The binder covers a patch of strands and loops on a blue (type 1) copper domain-containing protein from unclassified Gemmatimonadota. The patch mixes charged, polar and hydrophobic side chains.

Target sequence: MRTNQPLVNLAATAEVVIEGIRFWTDTVTISAGQAVKWVNRDNLEHTVTFDARNAARLSGSLPPKGELAIQFDQPGTYAYHCTPHPTMKGVVVVK

Starting binder, an 88-residue minibinder: DSEEFYDFVEELVKDPEKAKGAKKTLKKNIKKAKDLEGVLYAILEFLMYLIQEEGMKDDFEEYYKALKKVKSEKEMIKKFVELLKKAQ

Predicted starting complex, target first:
Amino acid sequence: MRTNQPLVNLAATAEVVIEGIRFWTDTVTISAGQAVKWVNRDNLEHTVTFDARNAARLSGSLPPKGELAIQFDQPGTYAYHCTPHPTMKGVVVVK
Amino acid sequence: DSEEFYDFVEELVKDPEKAKGAKKTLKKNIKKAKDLEGVLYAILEFLMYLIQEEGMKDDFEEYYKALKKVKSEKEMIKKFVELLKKAQ
Repeated sequence: MRTNQPLVNLAATAEVVIEGIRFWTDTVTISAGQAVKWVNRDNLEHTVTFDARNAARLSGSLPPKGELAIQFDQPGTYAYHCTPHPTMKGVVVVK
Repeated sequence: DSEEFYDFVEELVKDPEKAKGAKKTLKKNIKKAKDLEGVLYAILEFLMYLIQEEGMKDDFEEYYKALKKVKSEKEMIKKFVELLKKAQ
């Protein structure tokens, strides 16, 4: 599925690559209002699943070779993992 | 030899009950893999378990690059064992 416009709000400020069942890098820092794009280079499904308290509703999935962009409007530290692969962990730090 | 591999893998996990579980999961995931890439993912998931739960040094990128190059399951398992022994 392609992400819908508006064009400005979907431009990723930071990119996290998913390859080898791992997030690269595992920590990314952005400013409030900016977005992170995950790029799945694996040939299997992954998710970006946030802790329920932090931002469960922001969570999304990536099909094989797919992409996902998430905008973060509130400062905070957003820990996440891949649901089917709980060893895959990452953090978005929003200032 | 595959029995030798799983015996070796089991010894890497300190808790005997966790060792049996980790070995069983790895064996199942390799068995159900439909191609070499699936075997790679099974091994990488076990490697991450060792790094996170058994305190192994995080040389994940070294393992990934080396294992991605091999052309058969047998060679991949042999290479993985070689890398694990080098890390001990």

All structures and outcomes here come from computational prediction, and none from experiment. Each variant carries one mutation in the binder and is compared with the incumbent, the best design so far.

Met48, in binder helix 3, rests against the target's Arg22 and Thr87. What does p.Met48Leu do?

Result: The predicted effect is negative, and the starting design stays. The variant has no reliable docked position. Branched leucine may fit poorly here, and it offers these polar neighbours nothing in return.

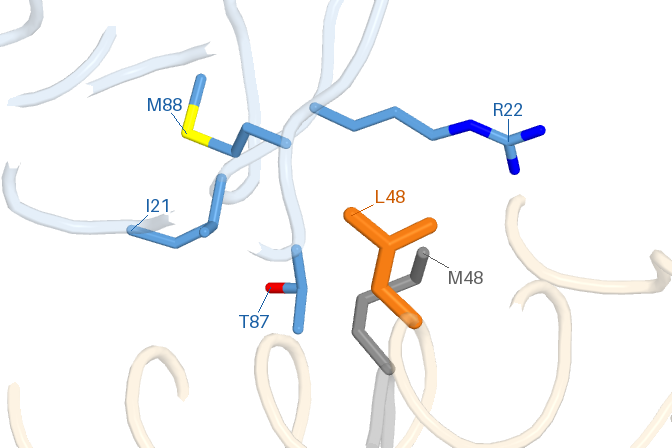
The site of p.Met48Leu near target Arg22 and Thr87, with the old side chain gray, the new one orange and target residues blue. Throughout, dashed lines are the polar contacts of just the one model drawn; the text counts only contacts that most of the models share.

Tyr64, in binder helix 4, hydrogen-bonds to target Glu19 and lies against Glu19 and Gly20. How does p.Tyr64Glu fare?

Result: It has a strongly negative predicted effect, and the complex cannot be modelled with confidence. Losing the ring and placing an acid beside Glu19 probably both hurt.

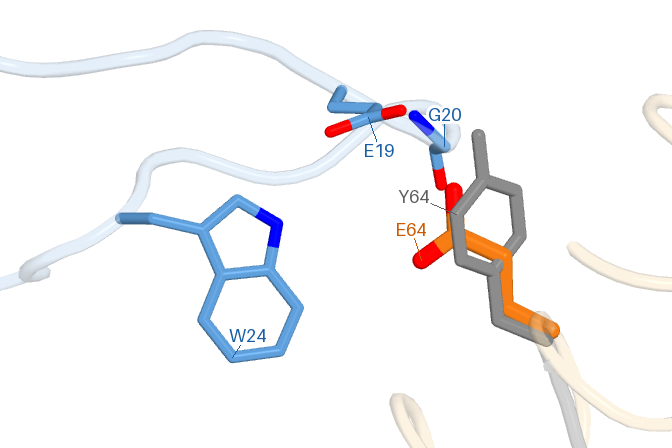
The p.Tyr64Glu variant laid onto the earlier design's pose, with target Glu19, Gly20 and Trp24.

Glu61, also in binder helix 4, has no consistent contact with the target. What follows from p.Glu61Lys?

Result: The predicted effect is positive, and this variant becomes the incumbent. Lys61 makes no consistent contact either, so contacts do not explain the gain. A positive charge may suit a surface bearing the target's Glu19 and Asp26.

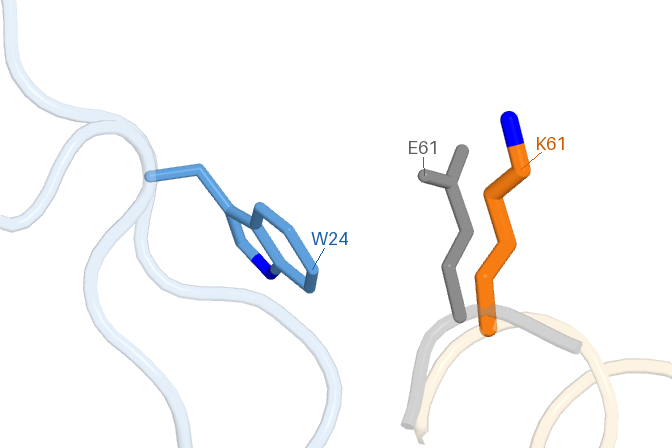
The site of p.Glu61Lys, with target Trp24.

In the new incumbent, binder Tyr64 touches and hydrogen-bonds to target Glu19. What about p.Tyr64Trp?

Result: Negative, in the prediction. Tryptophan lies against Glu19 and Gly20 but forms no hydrogen bond, suggesting that a ring alone does only part of tyrosine's job.

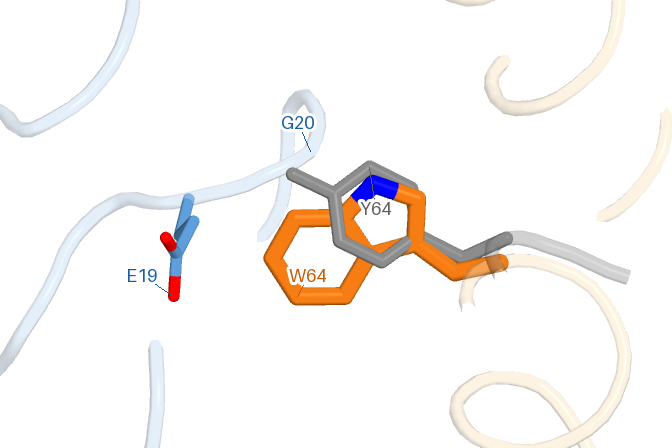
The site of p.Tyr64Trp, with target Glu19 and Gly20.

Gln52, in binder helix 3, touches target Thr87 and hydrogen-bonds to its backbone. What happens with p.Gln52Glu?

Result: The mutation has a negative predicted effect. Glutamate only grazes the target's Thr87 and Lys89. Unlike glutamine's amide, its carboxylate cannot donate a hydrogen bond, which may explain the lost backbone link.

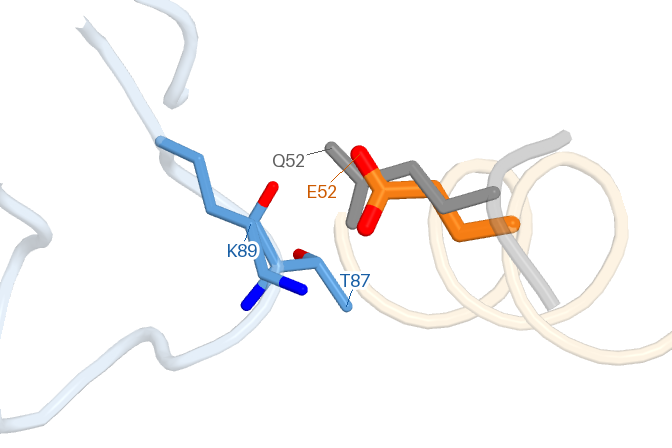
The site of p.Gln52Glu, with target Thr87 and Lys89.

Binder Tyr64 still holds its hydrogen bond and packing with target Glu19. How does p.Tyr64Arg compare?

Result: The predicted effect is strongly negative, with no dependable binding mode. A charge complementary to Glu19 apparently cannot replace the ring and its hydroxyl.

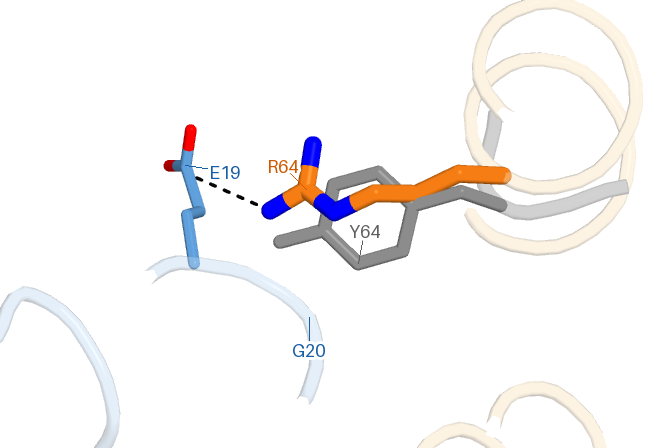
The site of p.Tyr64Arg, with target Glu19 and Gly20.

Phe60, in binder helix 4, sits against the target's Gly20, Arg22 and Trp24. What does p.Phe60Ile do?

Result: The predicted effect is about neutral, and the incumbent stays. Isoleucine touches only Arg22. Elsewhere, gains such as a hydrogen bond from binder Glu45 to target His85 may offset losses such as binder Gln52's backbone bond.

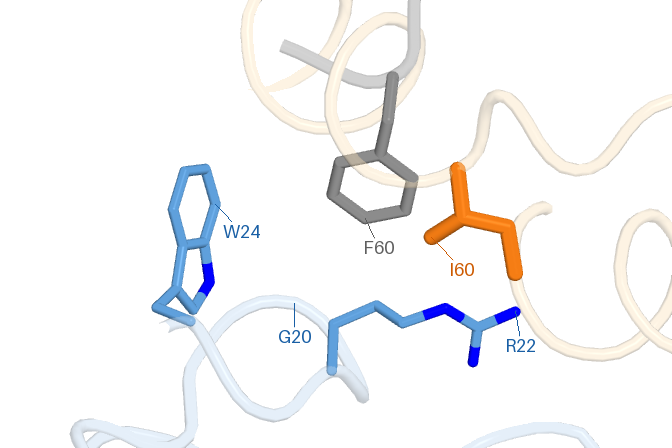
The site of p.Phe60Ile, with target Gly20, Arg22 and Trp24.

With binder Phe60 still against Gly20, Arg22 and Trp24, what comes of p.Phe60His?

Result: A positive predicted effect makes this the incumbent. Histidine keeps those contacts and hydrogen-bonds to the Gly20 backbone, while binder Leu44 now reaches target Ile21. A compact polar ring seems to fit well here.

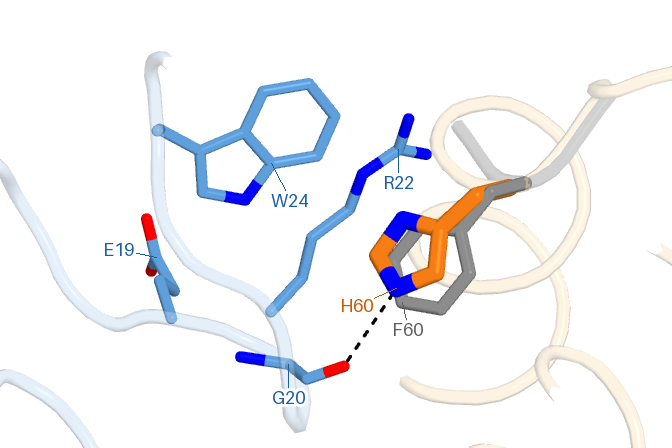
The site of p.Phe60His, with target Glu19, Gly20, Arg22 and Trp24.

Binder His60 now touches the target's Gly20, Arg22 and Trp24 and bonds to the Gly20 backbone. How does p.His60Tyr fare?

Result: The prediction shows a large negative effect. Tyrosine makes the same contacts, so these do not explain it. Binder Leu44 and Glu45 both lose target Ile21, hinting that the longer side chain displaces helix 3.

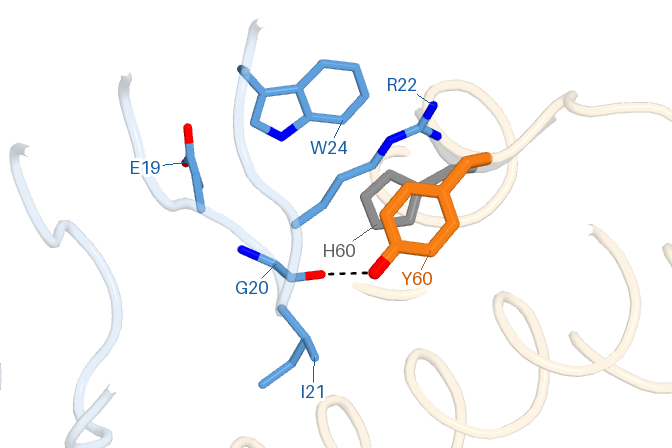
The site of p.His60Tyr, with target Gly20, Ile21, Arg22 and Trp24.

Glu37, in binder helix 3, hydrogen-bonds to target Asn43. What is the effect of p.Glu37Asn?

Result: It is predicted to be negative. Asparagine, perhaps too short, makes no lasting target contact, and binder Glu45 loses its contact with target Ile21.

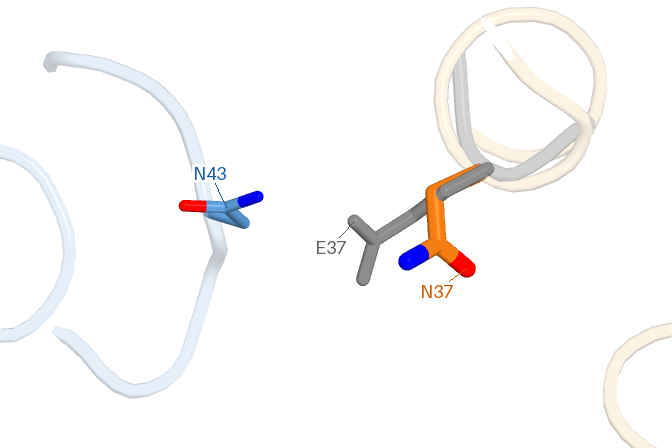
The site of p.Glu37Asn, with target Asn43.

Tyr41, in binder helix 3, lies against the target's Ile21, Asp42 and Leu44 and hydrogen-bonds to the Asn43 backbone. What does p.Tyr41Lys do?

Result: Its predicted effect is strongly negative, and the binder's placement becomes uncertain. A flexible, charged chain probably cannot cover the hydrophobic Ile21 and Leu44 as a ring does.

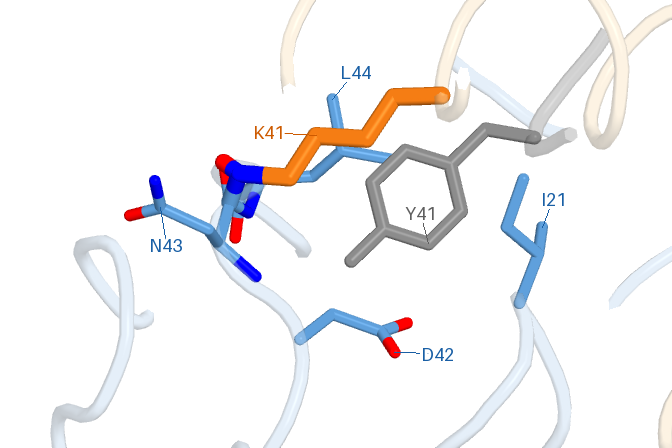
The site of p.Tyr41Lys, with target Ile21, Asp42, Asn43 and Leu44.

Binder Tyr41 makes that same backbone bond through its hydroxyl while its ring packs. What happens when p.Tyr41Phe removes the hydroxyl?

Result: The predicted effect is negative, though less so than for lysine. Phenylalanine keeps the packing but loses the bond. Binder Glu37 also releases target Asn43, and binder Leu44 and Glu45 leave target Ile21, so the hydroxyl may help seat the helix.

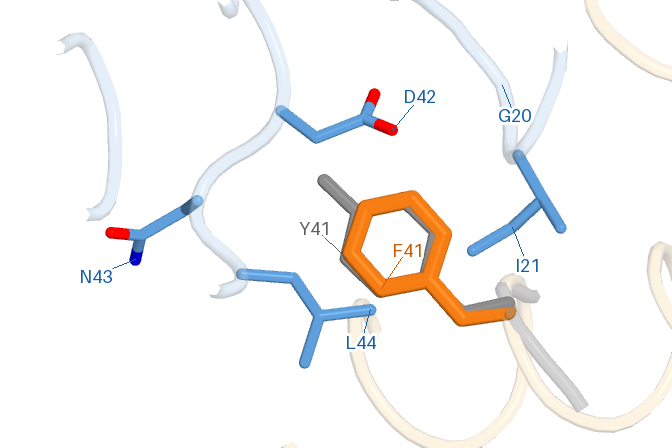
The site of p.Tyr41Phe, with target Ile21, Asp42, Asn43 and Leu44.

Glu45, in binder helix 3, rests against the target's Ile21 and His85. How does p.Glu45Met compare?

Result: A large negative effect is predicted. Methionine merely brushes the target's Ile21 and Leu44, and binder Leu44 loses Ile21. His85 may need a polar partner here.

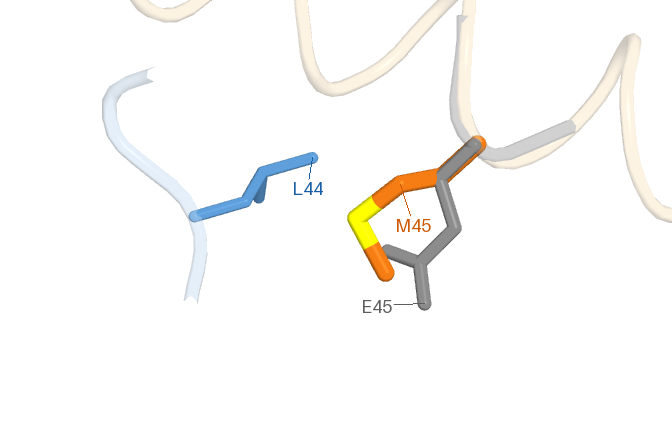
The site of p.Glu45Met, with the old binder laid onto the new pose and target Leu44 drawn.

In the incumbent, binder Met48 lies against target Arg22. What follows from p.Met48Asp?

Result: The predicted effect is strongly positive, and the variant takes over as incumbent. Aspartate forms a salt bridge with Arg22 and a hydrogen bond to target Thr87. Binder Glu45 gains a hydrogen bond to His85, and His60 one to Arg22, although Glu37 and Gln52 lose theirs. A short acid appears to suit these polar neighbours better than methionine or leucine.

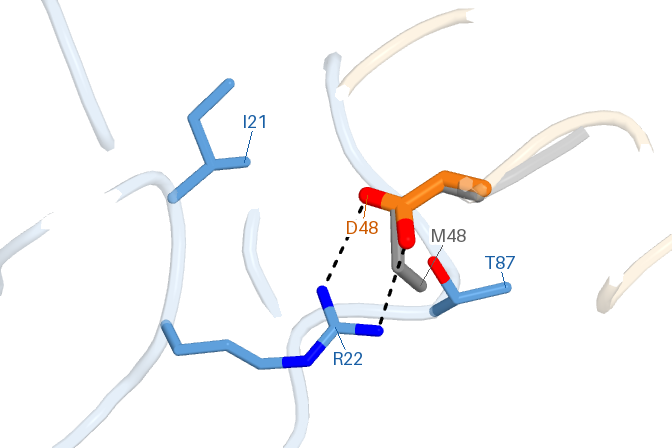
The site of p.Met48Asp, with the old binder laid onto the new pose and target Ile21, Arg22 and Thr87 drawn.

Binder Glu45 now hydrogen-bonds to target His85 and touches both it and Ile21. What does p.Glu45Pro do?

Result: It is strongly negative in the prediction. Proline touches only Ile21. Binder Glu37 and Gln52 regain their hydrogen bonds, but Asp48 loses its bond to Thr87 and His60 its bond to Arg22. As with methionine, the lost His85 contact likely matters, and proline may also distort the helix.

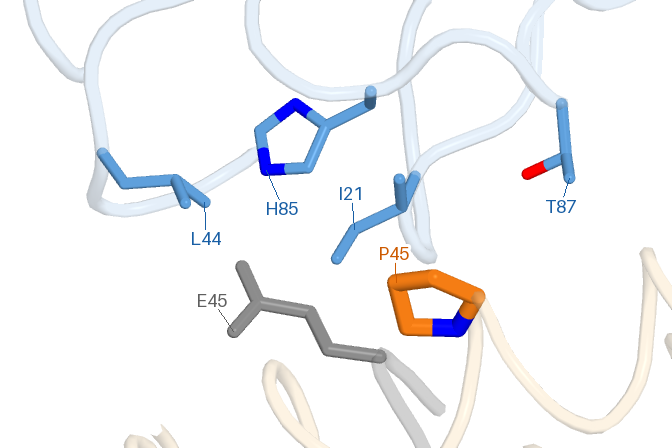
The site of p.Glu45Pro, with target Ile21, Leu44, His85 and Thr87.

Binder His60 touches target Arg22 and hydrogen-bonds to it and to the Gly20 backbone. How does p.His60Lys fare?

Result: The predicted effect is large and negative. Lysine bonds instead to the target's Thr87 and the Ile21 backbone. Binder Asp48 loses its salt bridge, and binder Lys61 ends up close to the like-charged Arg22. The added charge may disrupt the network around that arginine.

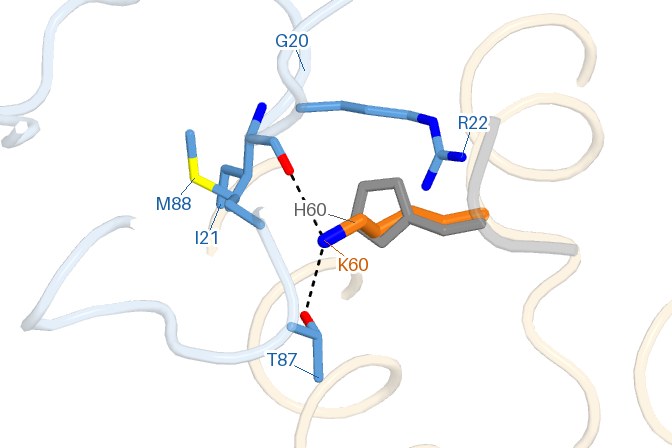
The site of p.His60Lys, with target Gly20, Ile21, Arg22 and Thr87.

The best design overall carries p.Met48Asp, p.Phe60His and p.Glu61Lys. It is predicted to be far better than the start, with a confidently modelled interface.

Final binder: DSEEFYDFVEELVKDPEKAKGAKKTLKKNIKKAKDLEGVLYAILEFLDYLIQEEGMKDDHKEYYKALKKVKSEKEMIKKFVELLKKAQ

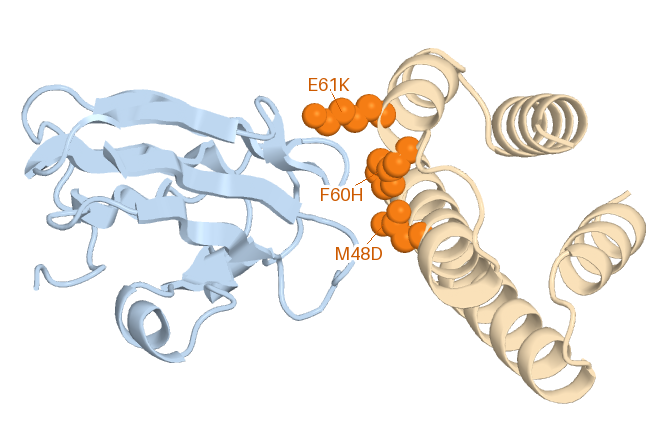
The final complex, with the target pale blue, the binder pale orange and the side chains that differ from the start as orange spheres.

The predictions favor a polar network around target Arg22, with binder Asp48 and Asp58 forming salt bridges and a compact histidine at 60 bonding to it and to the Gly20 backbone. They favor tyrosines at binder positions 41 and 64, where the rings pack and the hydroxyls reach the target's Asn43 backbone and Glu19. Binder Glu45 suits target His85, while Gln52 and Glu37 fare better than the replacements tried. Lysine is preferred to glutamate at 61, and in the final model it lies against target Arg22 and Trp24 and pairs with Asp26.

The predictions disfavor charged replacements for either tyrosine and, less sharply, rings without the hydroxyl. They also argue against methionine or proline at binder position 45, leucine at 48, and tyrosine or lysine at 60.